User: The target is the damage-inducible protein DinB from Chloroflexota.

Target sequence: MTAEHFRELYEYHFSLNRKLWDELVMPLSKEQFVQDLPYSVGSIRNQCVHMMNIDDRWFSGLRGEEVPGFANPVHYGTREKIRAEWDGVVEKQREYLASLTDEKLETLMGGDEPFRGWRVLQHVLLHGMDHRAQMLAMLNGMGVKTWPQDYALRLMGRI

Starting binder: NPFVFLRIIIDMPRHRLDYVRGERAETSSRRRRRSYSREIELYEGILEDLEELLQVKEDAADGGTEASPATVQSYYDRIARHLR

Here is the predicted structure of the unmutated complex.
Amino acid sequence: MTAEHFRELYEYHFSLNRKLWDELVMPLSKEQFVQDLPYSVGSIRNQCVHMMNIDDRWFSGLRGEEVPGFANPVHYGTREKIRAEWDGVVEKQREYLASLTDEKLETLMGGDEPFRGWRVLQHVLLHGMDHRAQMLAMLNGMGVKTWPQDYALRLMGRI
Amino acid sequence: NPFVFLRIIIDMPRHRLDYVRGERAETSSRRRRRSYSREIELYEGILEDLEELLQVKEDAADGGTEASPATVQSYYDRIARHLR
Repeated sequence: MTAEHFRELYEYHFSLNRKLWDELVMPLSKEQFVQDLPYSVGSIRNQCVHMMNIDDRWFSGLRGEEVPGFANPVHYGTREKIRAEWDGVVEKQREYLASLTDEKLETLMGGDEPFRGWRVLQHVLLHGMDHRAQMLAMLNGMGVKTWPQDYALRLMGRI
Repeated sequence: NPFVFLRIIIDMPRHRLDYVRGERAETSSRRRRRSYSREIELYEGILEDLEELLQVKEDAADGGTEASPATVQSYYDRIARHLR
């Protein structure tokens, strides 16, 4: 895979995260947003904070910056706060991806196997898909009308 | 910092263990307590193997070398056995 292939995959990742946020998370009642579910990371709020935080932690590692600690969802009293911080995380990710080279993909990140740049980038994509799928299942269980996440639909220009 | 991504991975079961231990202490449900205890045992085993792997890698780096692929693979096999 090339750096350009990863830039394309990450635009899908960002687009699907934003579509899920705008269409299915923002319209939730506060009760639905914070409803604790005894699976994975808990509420929809916890899922959103977790997705943002894990993207931030892994990309901070890729940039050679200090890796932030775990974010506590309790400190995110509003969806607006989450979105504003998540927008900042995405902006930094886009900056990193814009400068990404094919050589960097084969570089041992942190000087350690198996953490070549392409493998770290792939992990973040897979992690995001996993949590979006969890959120879609949770939302469906709440009676929210959902949609399929499907990379083939992206390739056909449908999403 | 060397091994930053292995440290990121190690942080995940550490964080999960802190949470699950708290939940186990608070629940009155015998069924939930057993489920939490199984999860704790699983992640304690994984964490122990990951921490040993990190130590082996740090020791090799301090000696100016790398942990052998066979040694690293043996830890991956130990971790995989926990997940069965």

Every statement about binding here, like every structure, comes from computation rather than experiment.

In the binder's first helix, F5 nestles among target W58, G61, L62, M109, F115 and V120, M12 touches target I54 and F70, and H15 also meets F70. Is F5Y/M12I/H15M likely to harm binding?

Expert: Yes, severely. No reliable bound pose is predicted. Tyrosine's hydroxyl may suit the greasy pocket poorly, but any of the mutations could be responsible.

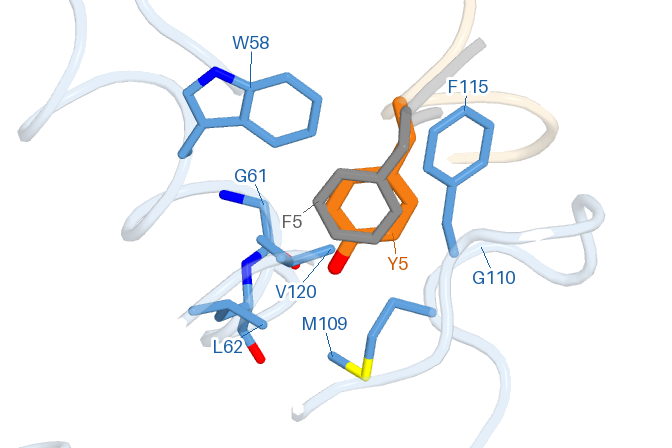
F5Y beside target W58, L62 and F115, with the old side chain gray, the new one orange and target residues blue. Only one of the repeated predictions is pictured each time, with dashes for its possible hydrogen bonds; the description keeps to bonds found in a majority of the models.

User: Binder M12 touches target I54 and F70, while E23 and Y36 have no steady partners. Is binding lost with M12E/E23K/Y36W?

Expert: No, a gain is predicted, and this becomes the working design. E12 only grazes methionine's partners, but K23 forms a salt bridge with target D36, and W36, in the second helix, meets target P38. These additions plausibly outweigh binder E26 now lying near the like-charged D36.

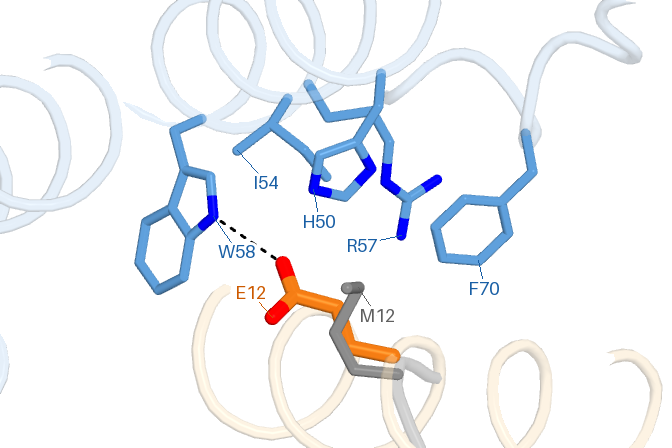
M12E near target I54, R57 and F70.

User: Binder F5 fills its pocket, and L6 brushes target D112 and F115. Would I regret ordering F5R/L6Y?

Expert: Probably; predicted binding gets far worse. Y6 hydrogen-bonds to target D112, but R5 reaches only target M109 and G110. A charged side chain likely cannot replace the buried ring.

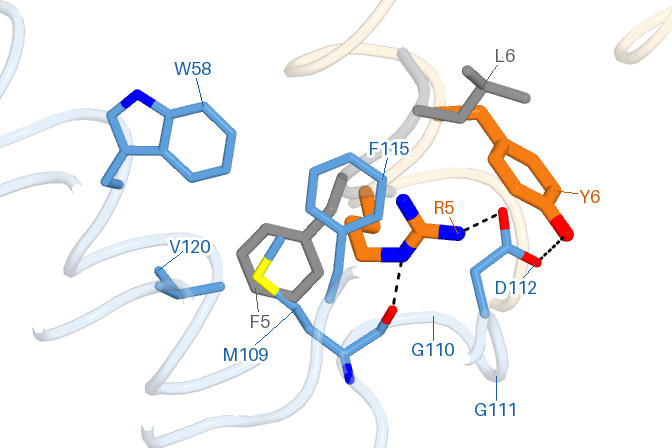
F5R/L6Y near target M109, G110 and D112.

User: Binder I9 touches target W58 and F115, R16 hydrogen-bonds to target S40's backbone, and K57 pairs with target D112. Does I9V/R16E/K57H weaken or strengthen binding?

Expert: It weakens predicted binding. V9 keeps its partners, but E16 and H57 find none, and binder K23 loses its salt bridge. The missing polar links are the likelier cause.

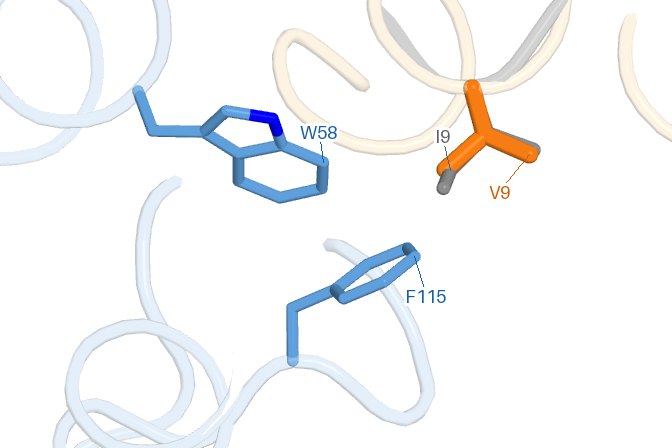
I9V beside target W58 and F115.

User: Binder F5 occupies the pocket, L6 skims its edge, and D11 pairs with target R57 and touches F70. Is F5W/L6V/D11E likely to be harmful?

Expert: Yes, very harmful in the model. W5 contacts target W58, D112 and F115 but leaves the rest of the pocket, perhaps because it is too bulky. V6 has no steady partner, and E11 touches R57 without a salt bridge.

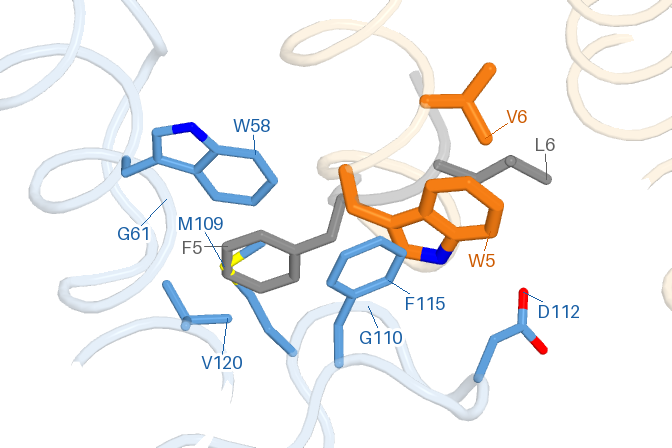
F5W/L6V near target W58, D112 and F115.

User: Binder L6 grazes target D112 and F115, I8 touches target W58 and V67, and K23 pairs with target D36. Is binding lost with L6I/I8L/K23G?

Expert: Yes, predicted binding falls sharply. L8 meets target R57 and W58, while I6 and G23 have no lasting contacts. Glycine removes the salt bridge and may also loosen the helix.

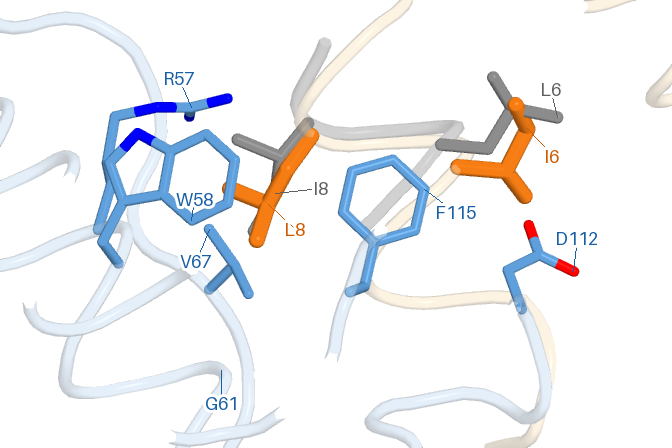
I8L/L6I near target R57, W58 and D112.

User: Binder F5 sits in the pocket, L6 at its rim, and E26 near target D36. Would I regret ordering F5M/L6M/E26Y?

Expert: Probably; binding is expected to worsen. Both methionines keep the old contacts, and Y26 removes the charge repulsion without finding a partner. The contacts don't explain the decline, though flexible methionine may fill the pocket less snugly.

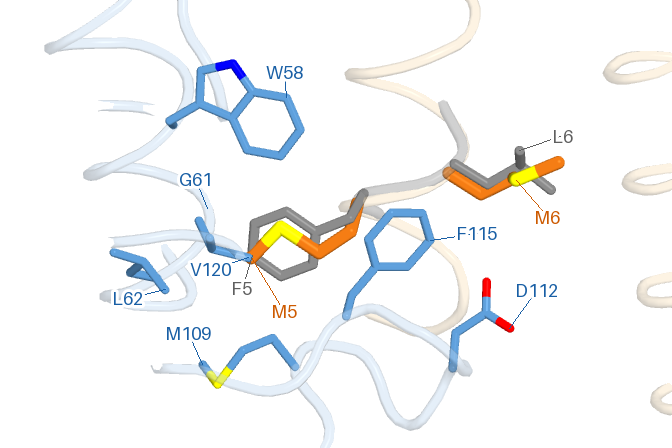
F5M/L6M near target W58, M109 and F115.

User: Binder H15 touches target F70, R16 bonds to target S40's backbone, and K23 pairs with target D36. Does H15L/R16F/K23Q weaken or strengthen binding?

Expert: It greatly weakens modelled binding. L15 still meets F70, F16 rests against target S40 and V41, and Q23 only brushes D36. Nonpolar contact apparently cannot replace the hydrogen bond and salt bridge along this loop.

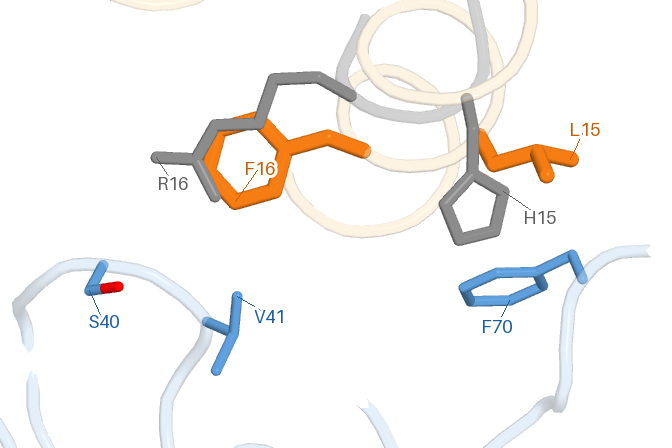
R16F/H15L near target S40, V41 and F70.

User: Binder I8 touches target W58 and V67, I10 has no steady partner, and R32 meets target P38. Is I8L/I10V/R32Y likely to be harmful?

Expert: No, it is likely beneficial, and it becomes the working design. L8 contacts target R57 and W58, V10 stays free, and Y32 lies against P38, where an aromatic ring may suit proline. No mutation can be credited alone, but I8L's presence here suggests its companions caused the sixth round's drop.

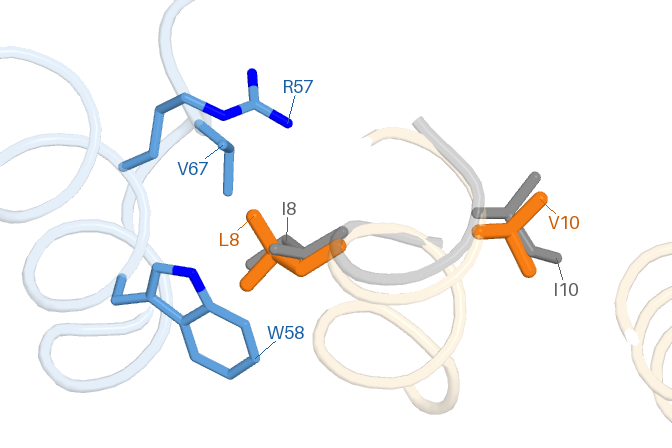
I8L/I10V near target R57, W58 and V67.

User: Binder D11 pairs with target R57 and touches F70, while binder R38 and E41 make no steady contact. Is binding lost with D11E/R38A/E41R?

Expert: No, it is predicted to be about the same, and the working design stays. E11 keeps both interactions, and A38 and R41 remain unengaged. Either acid seems acceptable here.

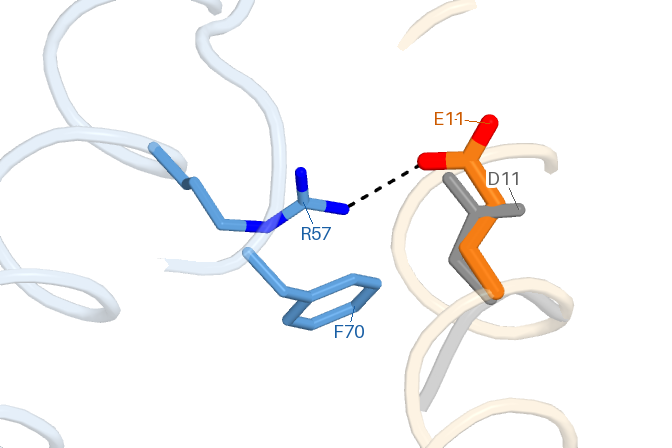
D11E beside target R57 and F70.

User: Binder L8 touches target R57 and W58, H15 meets target F70, and R16 bonds to target S40. Would I regret ordering L8F/H15M/R16M?

Expert: Probably; the prediction is far worse, with no trustworthy bound arrangement. Phenylalanine may crowd the site, and methionine cannot supply arginine's hydrogen bond, but there are no contacts to check.

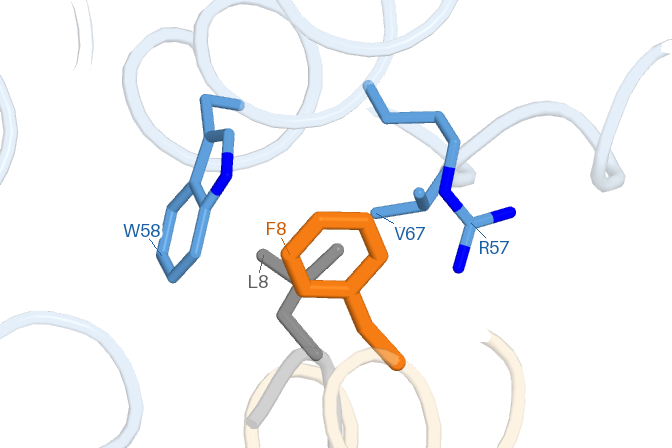
L8F near target R57, W58 and V67.

User: Binder L8 lies against target R57 and W58, E12 touches target F70, and R16 holds target S40's backbone. Does L8R/E12Q/R16Y weaken or strengthen binding?

Expert: It weakens it greatly in the model. Q12 touches target W58 and F70, but R8 brings positive charge beside target R57, and Y16 scarcely reaches S40. Repulsion and the lost hydrogen bond probably both count.

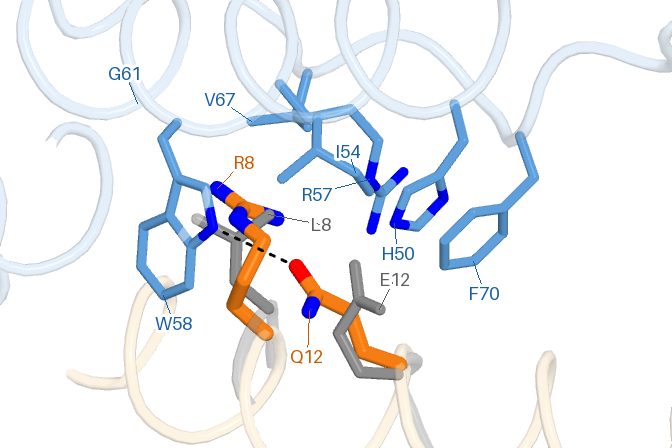
L8R/E12Q near target R57, W58 and F70.

User: Binder R16 and Y19 hydrogen-bond to the backbone of the target's S40–G42 loop, Y19 also touches V41, and E26 sits near target D36. Is R16F/Y19K/E26Y likely to be harmful?

Expert: Yes, a large loss is predicted. F16 merely touches S40, K19 and Y26 lack partners, and binder K23 trades its salt bridge for a bond to S40. The loop seems to need its original donors.

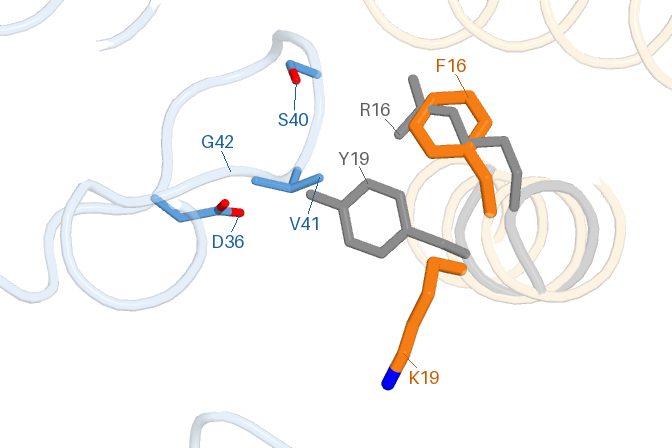
Y19K/R16F near target S40, V41 and G42.

User: Binder F5 fills the pocket, L6 brushes its rim, and H15 touches target F70. Is binding lost with F5L/L6S/H15Y?

Expert: Yes, computed binding declines steeply. Y15 adds hydrogen bonds to target N53 and A71, but S6 only grazes target D112, and L5 misses target G61, L62 and V120. The new bonds apparently cannot offset a poorly filled pocket.

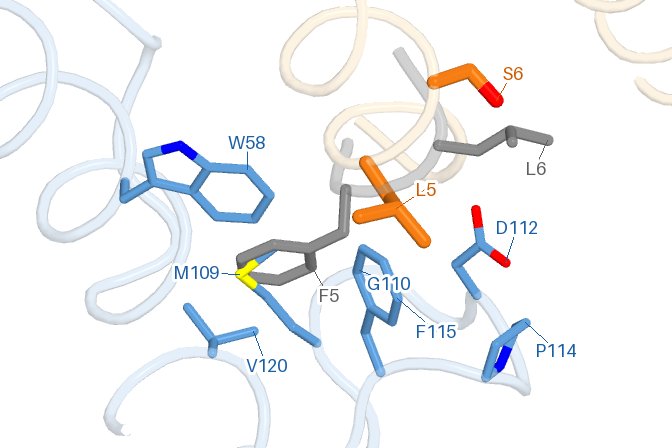
F5L/L6S near target W58, D112 and F115.

User: Binder F5 holds that pocket, and Y19 bonds to target V41 and G42. Would I regret ordering F5L/Y19L?

Expert: Probably; expected binding is much worse. L5 retains only target W58, G61 and M109, and L19 touches V41 without hydrogen bonding. Binder R16, Y32 and W36 also lose their interactions, suggesting the binder shifts.

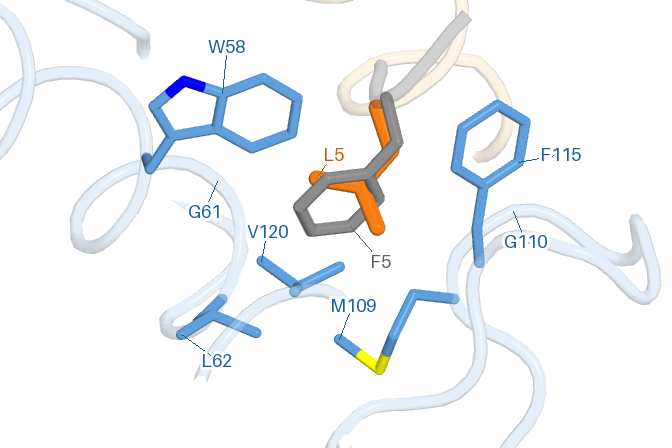
F5L among target W58, G61 and M109.

User: Binder P13, in the first helix, and D62, in the second, have no steady target contacts. Does P13A/D62A weaken or strengthen binding?

Expert: It strengthens predicted binding and becomes the working design. Neither alanine touches the target, but binder L6 now engages target F115 and L8 reaches target V67, although binder D11 loses its salt bridge and Y19 its bond to G42. Removing proline may regularize the binding helix, though D62A could contribute too.

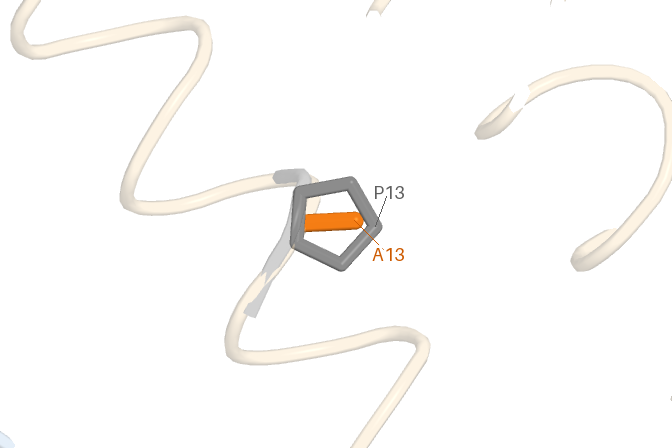
P13A, with no target residue close enough to draw.

User: Binder E12 now touches target I54, W58 and F70, pairs with R57 and hydrogen-bonds to W58, while Y19 bonds to target V41. Is E12P/Y19M likely to be harmful?

Expert: Yes, strongly so in the prediction. P12 keeps only F70, and M19 just brushes target S40. Both lose their polar links, and proline probably distorts the helix.

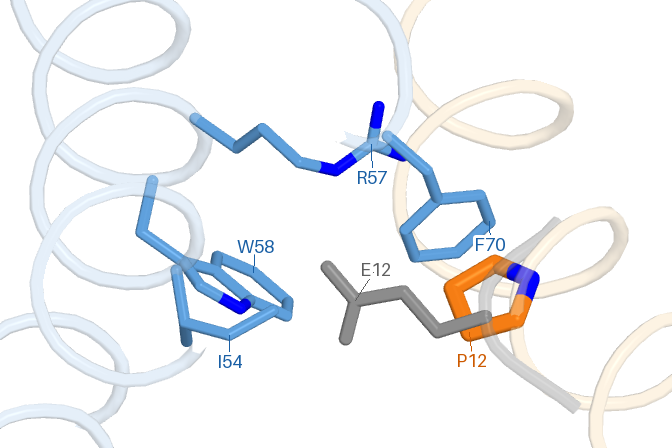
E12P near target I54, R57 and F70.

User: Which design comes out best, and what does this target want?

Expert: The best carries M12E/E23K/Y36W, I8L/I10V/R32Y and P13A/D62A. It has a confidently modelled interface and is predicted to bind far better than the start.

Final binder: NPFVFLRLIVDEARHRLDYVRGKRAETSSRRYRRSWSREIELYEGILEDLEELLQVKEDAAAGGTEASPATVQSYYDRIARHLR

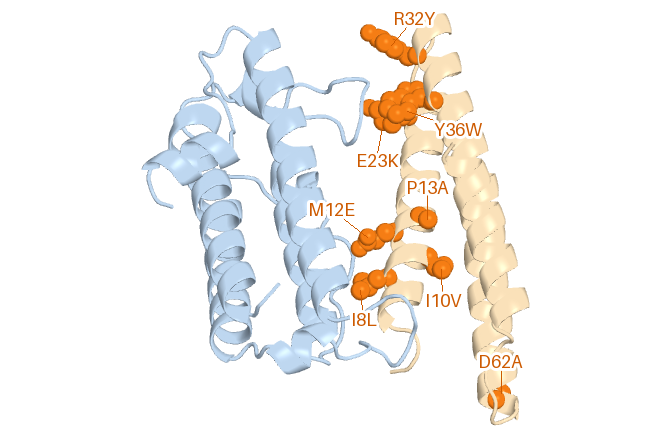
The final complex, with the target pale blue, the binder pale orange and side chains that differ from the start as orange spheres.

Although mutations always came in groups, the predictions favor a first helix anchored by F5 in the target's hydrophobic pocket, with aliphatic L8 and I9 against target W58. They favor an acid at binder position 12 near target R57, H15 against target F70, and the donors R16 and Y19 facing the backbone of target S40 and V41. Further out, they favor binder K23 and K57 opposite target D36 and D112, and aromatic Y32 and W36 around target P38.

They disfavor replacing binder F5, putting positive charge beside target R57, trading the loop's polar partners for purely nonpolar side chains, and placing proline or glycine within the binding helix.